# Minibinder substitutions against a DUF3572 domain-containing protein

The target was a DUF3572 domain-containing protein from Parvibaculaceae.

Target sequence: MNSEDAQILALHALTFLLEDSQRIEGFLRMTGIEPHDLRQMVAEKHGQAAILDYLLGNETLLLAFTAEEGCHDQDPALARKALGGRAMTQDWTSA

Starting binder sequence: SKMSKKLIKYQVATWFILFIAMGGDKEAQKEFIEFVKENLDDEEIEEALEMIREKLEKYLKRKKKQ

Computed backbone of the complex, before any changes:
């Protein structure tokens, strides 16, 4: 998956979160992002990566997203890898 | 490097859905308008509007199920 396709998938993921108030509120609470800063996530890879990281850490949402989008369940992980930067894995989280 | 026009159109369409879902202040509106004017010509704006229509139809269909 190339970087452009990965960014487009992240934008679709943001729309998916926005479609349900509980989804977007949970995202904002978990990340600490202010609502007015969501526009940076549209434009910047860091924000796009954060959207994908949130889905990757939330299997129920991830599978709901891929089912609605009609993409493969692995596509969000491939997109996240294509964007680069820090991964949201357990291998460096606090004990 | 320069972003493709395809990506920019998806950014514009997503930004519009963000406004519908979350609202926005006058500063956010100004930033959106400036982004569109700086990056898209009239024909490209028409293409972004079609993407917005598609996303908005999907968004509204989801709200009716709730």
């Amino acid at each position: 998956m190339n970087s452009e396709d990965a960014q487009i998938l992240a934008l679709h993921a943001l729309t998916f979160l926005l479609e349900d108030s509980q989804r977007i509120e949970g995202f904002l609470r978990m990340t600490g992002i202010e609502p007015h800063d969501l526009r940076q996530m549209v434009a910047e890879k860091h924000g796009q990566a954060a959207i994908l990281d949130y889905l990757l850490g939330n299997e129920t949402l991830l599978l709901a997203f891929t089912a609605e989008e009609g993409c493969h369940d692995q596509d969000p992980a491939l997109a996240r890898k294509a964007l680069g930067g820090r991964a949201m894995t357990q291998d460096w989280t606090s004990a | 490097s320069k972003m493709s026009k395809k990506l920019i159109k998806y950014q514009v369409a997503t930004w519009f859905i963000l406004f519908i879902a979350m609202g926005g202040d006058k500063e956010a509106q100004k930033e959106f308008i400036e982004f569109v004017k700086e990056n898209l010509d009239d024909e490209e704006i028409e293409e972004a509007l079609e993407m917005i229509r598609e996303k908005l139809e999907k968004y509204l269909k989801r709200k009716k199920k709730q």

All structures and binding effects described here were computed predictions, with no experimental measurements behind them.

## 1. Y10L+L18V+A21L

Y10L+L18V+A21L was predicted to destabilize the complex relative to the starting design and was dropped. In the binder's first helix, L18 had reached target L18, L38 and R39, whereas the shorter valine reached only L38, a plausible cost. The new leucines preserved the packing at positions 10 and 21, although binder K55 lost its hydrogen bond to target H12.

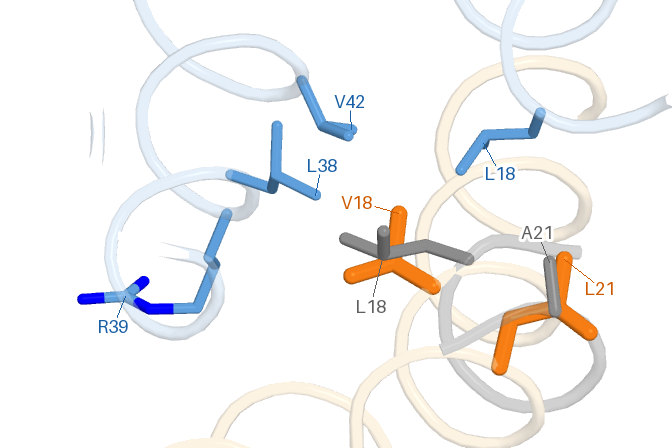
L18V and A21L near target L18, L38 and R39, with old side chains gray, new ones orange and target residues blue. In every panel, a dashed line is a polar contact in that particular model; the text follows the consensus of the predictions, so the two can differ.

## 2. L18P+E27Y+K58H

A large destabilization was predicted for L18P+E27Y+K58H, which was discarded. Binder L18 had supplied hydrophobic packing and K58 a salt bridge to target E68, while E27 had no consistent partner. The mutant could not be placed reliably on the target, so its contacts were unknown. Proline may have disrupted the first helix.

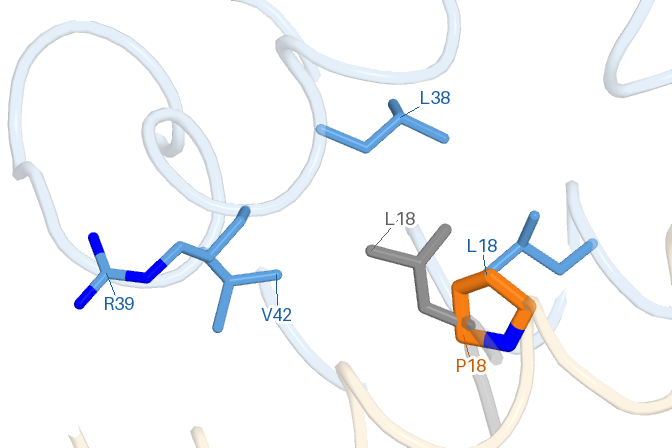
L18P beside target L18, L38, R39 and V42.

## 3. L18H+E27N

L18H+E27N destabilized the modelled complex and was not kept. Histidine still lay against target L18 and L38, exchanged R39 for M41 and hydrogen-bonded to the P35 backbone. Binder position 27 remained unengaged, and M22 lost contact with target L38. A polar ring probably suited this hydrophobic patch less well than leucine.

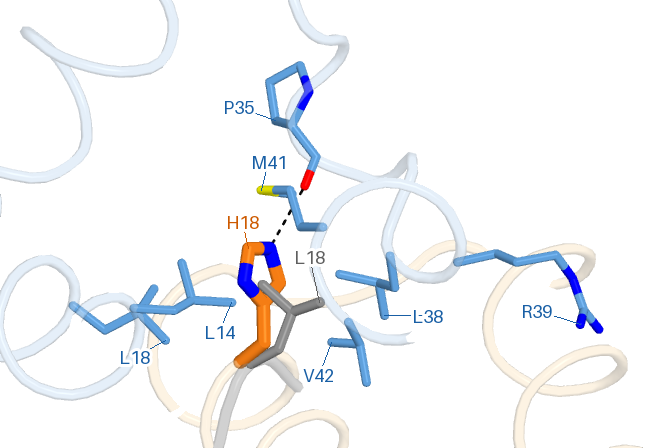
L18H among target L18, P35, L38 and M41.

## 4. L7V+E31W+Y59N

L7V+E31W+Y59N was predicted to destabilize the complex greatly, leaving the starting design in place. Valine retained contact with target Q7 and added E4. In the second helix, tryptophan replaced a salt bridge to target R39 with packing alone. In the third, Y59 had rested on target L18 and E19, but asparagine only grazed E19. Either loss could have contributed.

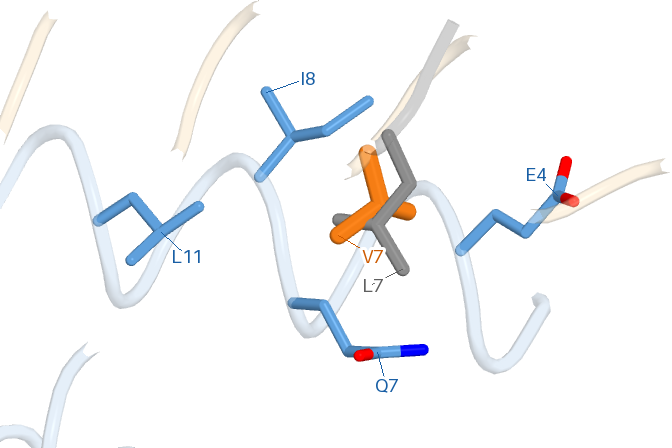
L7V near target E4, Q7, I8 and L11.

## 5. K6G+E31D

Predicted stability fell with K6G+E31D, and neither substitution was retained. Glycine removed the side chain that had leaned on target I8. Aspartate preserved the negative charge at binder position 31 but lost the salt bridge to target R39, suggesting that reach mattered as well as charge.

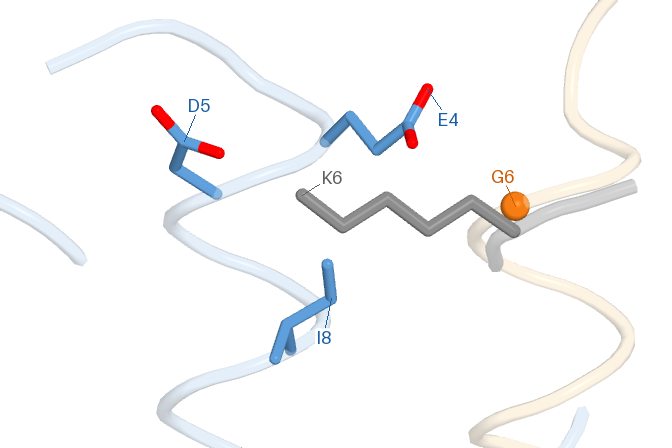
K6G beside target E4, D5 and I8.

## 6. Y10Q+K58R

Y10Q+K58R was predicted to stabilize the complex and became the best design so far. Tyrosine had packed against target I8 and H12. Glutamine kept the I8 contact and hydrogen-bonded to H12, while binder K55 gave up its own bond to that histidine. In the third helix, arginine moved the salt bridge at position 58 from target E68 to E19. Either new polar pairing might have explained the gain.

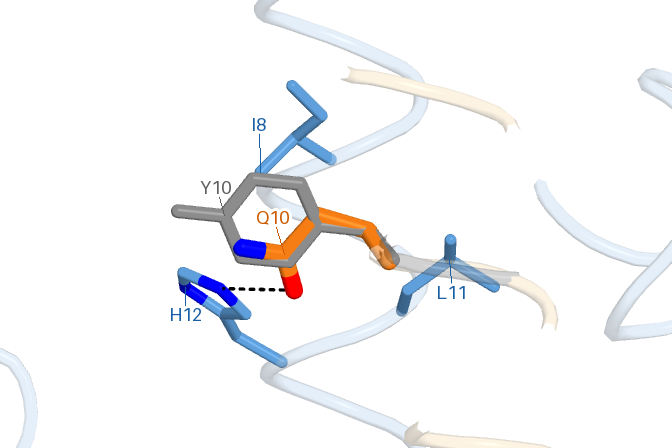
Y10Q next to target I8, L11 and H12.

## 7. Q10L+R62G

Against the new best design so far, Q10L+R62G was predicted to destabilize the complex and was rejected. Leucine contacted target I8, L11 and H12 but could not form glutamine's hydrogen bond, although binder K55 bonded to H12 again. Glycine removed the salt bridges from position 62 to target E19 and E68 and may also have loosened the third helix.

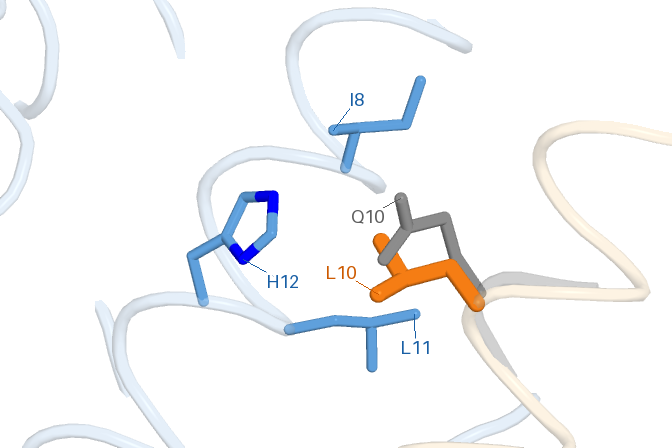
Q10L with target I8, L11 and H12.

## 8. L18F+E31K

L18F+E31K gave a less stable computed complex and was set aside. Phenylalanine retained target L18 and L38 and reached P35 and M41, but no longer met R39. Reversing the charge at binder position 31 also removed the salt bridge to that arginine. The added packing apparently could not offset these losses.

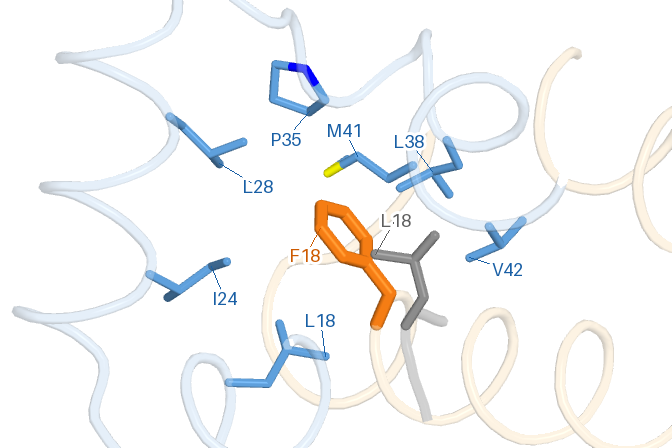
L18F among target L18, P35, L38 and M41.

## 9. K55M+Q66Y

Destabilization was predicted for K55M+Q66Y, so it was not adopted. Binder K55 had only brushed target H12 and T15, and methionine settled against T15. At the binder's C-terminus, however, tyrosine lost glutamine's hydrogen bond to the target E19 backbone and found no lasting partner, which seemed the likelier cost.

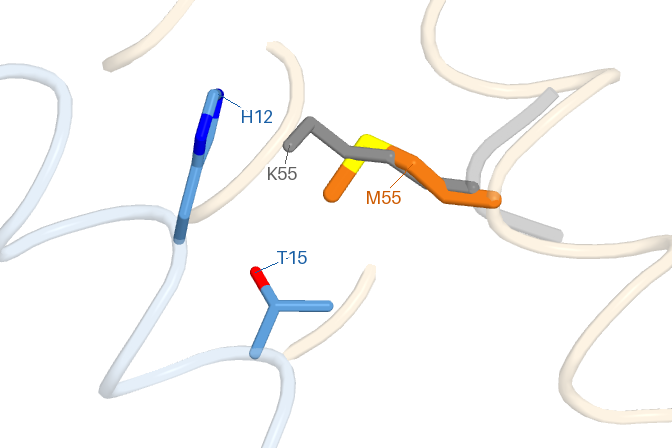
K55M beside target H12 and T15.

## 10. S4H+Q66H

S4H+Q66H was expected to destabilize the complex and went no further. Near the binder's N-terminus, H4 still hydrogen-bonded to target E4, now through backbone. At the other end, H66 lost the bond to the target E19 backbone and merely skimmed D20, again hinting that the terminal glutamine was useful.

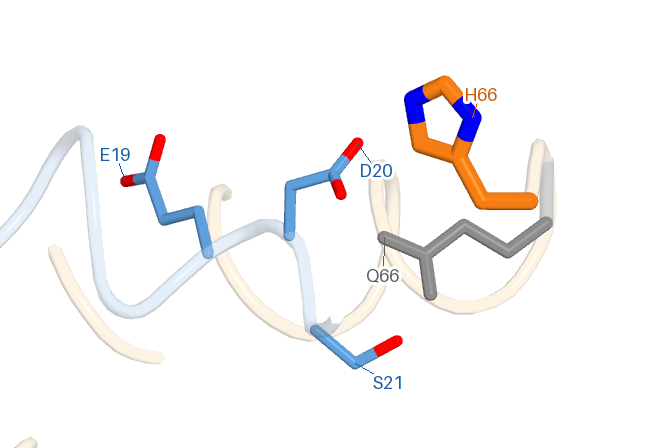
Q66H near target E19, D20 and S21.

## 11. S4T+R62Y+K63Y

The modelled complex was destabilized by S4T+R62Y+K63Y, which was dropped. Threonine preserved the hydrogen bond to target E4, and binder position 63 lost only marginal contacts. Y62 lay against target E19 but lacked arginine's salt bridges to E19 and E68. An aromatic ring may have been a poor partner for this acidic patch.

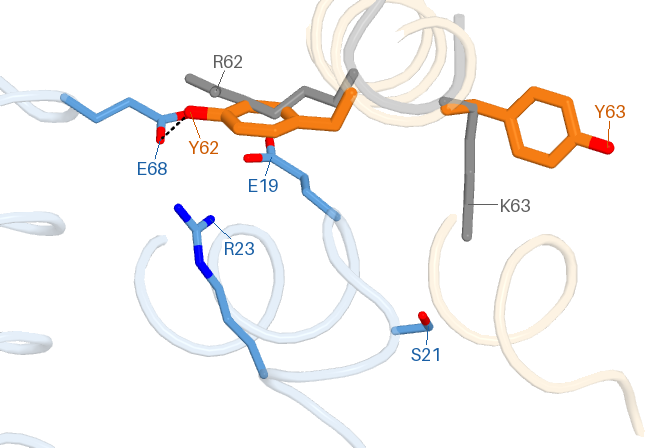
R62Y and K63Y with target E19, S21, R23 and E68.

## 12. Y59W+Q66M

Y59W+Q66M was predicted to destabilize the complex strongly and was discarded. Methionine lost the terminal hydrogen bond to the target E19 backbone, while tryptophan packed against E19 as tyrosine had. These contacts did not explain why the penalty exceeded those of the other mutants at position 66.

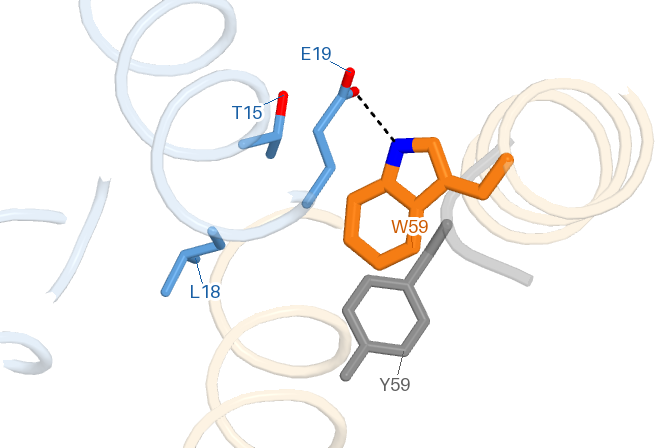
Y59W beside target T15, L18 and E19.

## 13. Q11L+I20V+R62N

Q11L+I20V+R62N stabilized the predicted complex, and all three substitutions joined Y10Q+K58R in the best design so far. Binder position 11 traded a hydrogen bond to the target V42 backbone for broader packing against target L11, V42 and A43, a nonpolar surface that plausibly suited leucine. Binder position 20 had no persistent contact before or after.

Asparagine at position 62 replaced the salt bridges with a hydrogen bond to target E19 and removed a positive charge near target R23, perhaps easing repulsion. Binder K6 also gained a salt bridge to target D5, and binder W15 a hydrogen bond to the target R39 backbone. No single substitution could be credited.

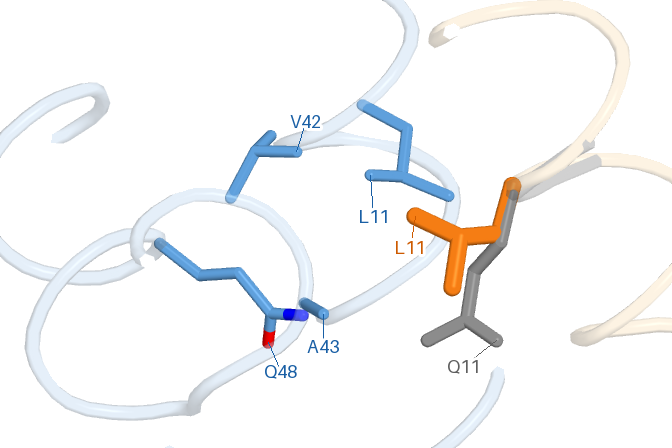
Q11L near target L11, V42 and A43.

## 14. W15L+L18I

W15L+L18I left predicted stability about level with the best design so far and was not carried forward. Leucine at position 15 kept the packing against target R39 but lost the hydrogen bond to its backbone. Isoleucine retained target L38 and R39 while exchanging target L18 for L14. Preserving hydrophobic coverage appeared sufficient here.

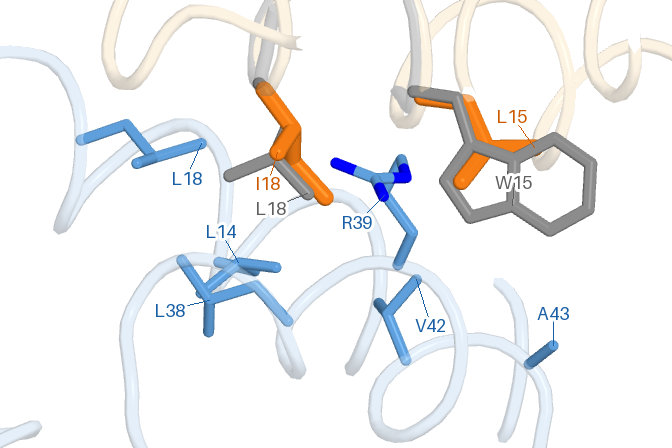
W15L and L18I among target L14, L18, L38 and R39.

## 15. S4N+Y59N

S4N+Y59N brought a large predicted destabilization and was rejected. Binder N4 touched target E4 without serine's hydrogen bond. N59 kept contact with target E19 but lost target L18, and nearby binder R58 and N62 lost their packing and hydrogen bond, respectively, to E19. The tyrosine ring may have helped seat the third helix.

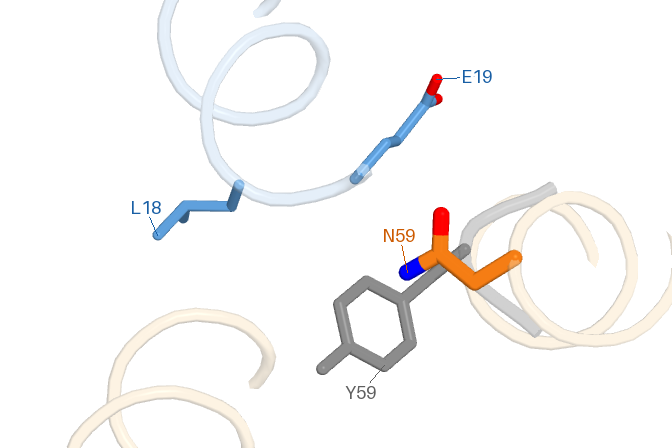
Y59N next to target L18 and E19.

## 16. K6R+F16Y+K64G

K6R+F16Y+K64G was predicted to leave stability essentially unchanged, so the best design so far stood. Arginine retained lysine's contacts with target D5 and I8 and added a salt bridge to E4, while binder positions 16 and 64 remained without regular partners. The extra charge pair brought no evident net benefit.

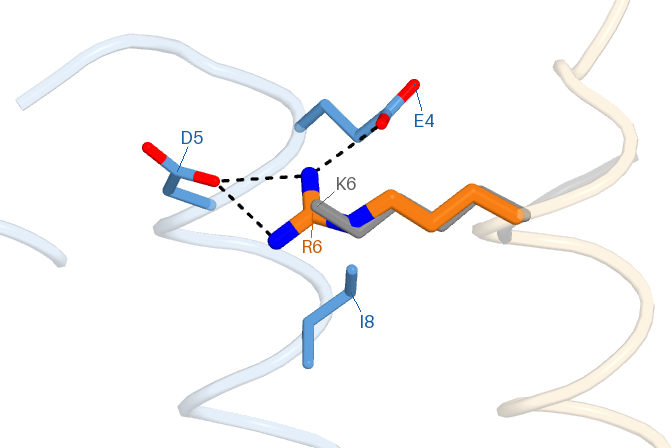
K6R with target E4, D5 and I8.

## The final design and what the predictions favored

The best design overall carried Y10Q+Q11L+I20V+K58R+R62N and was predicted to form a far more stable complex than the starting binder, with a confidently modelled interface.

Final binder sequence: SKMSKKLIKQLVATWFILFVAMGGDKEAQKEFIEFVKENLDDEEIEEALEMIREKLERYLKNKKKQ

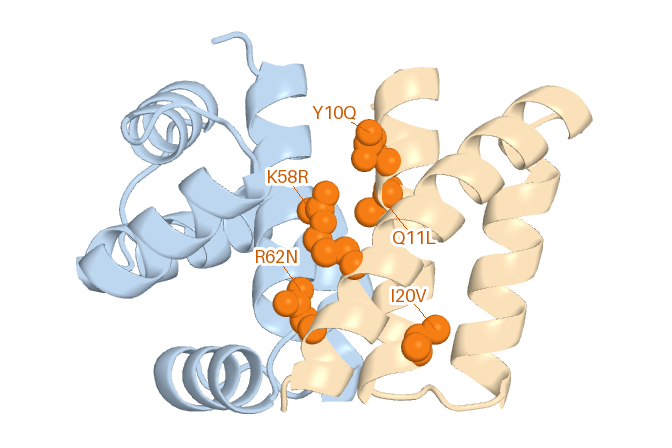
The whole final complex, with the target pale blue, the binder pale orange and side chains that differ from the start as orange spheres.

Because every mutant combined substitutions, preferences at single positions remained inferences. Along the binder's first helix, the predictions favored hydrophobic side chains at 11, 15 and 18, which together with unchanged M22 covered the target surface around L11, L18, L38 and V42. Position 18 appeared to suit leucine or isoleucine. Around this core, favored designs paired binder S4 with target E4, a basic residue at 6 with target D5, Q10 with target H12, and E31 with target R39.

Near target E19 and E68, the predictions favored binder R58, Y59, N62 and Q66, combining a salt bridge, aromatic packing and neutral hydrogen bonds. They argued against valine, histidine, phenylalanine and especially proline at 18, glycine at 6 or 62, tyrosine at 62, and replacing E31 or Q66. Binder Y59 warranted the most caution, since every mutant that replaced it carried a large predicted penalty.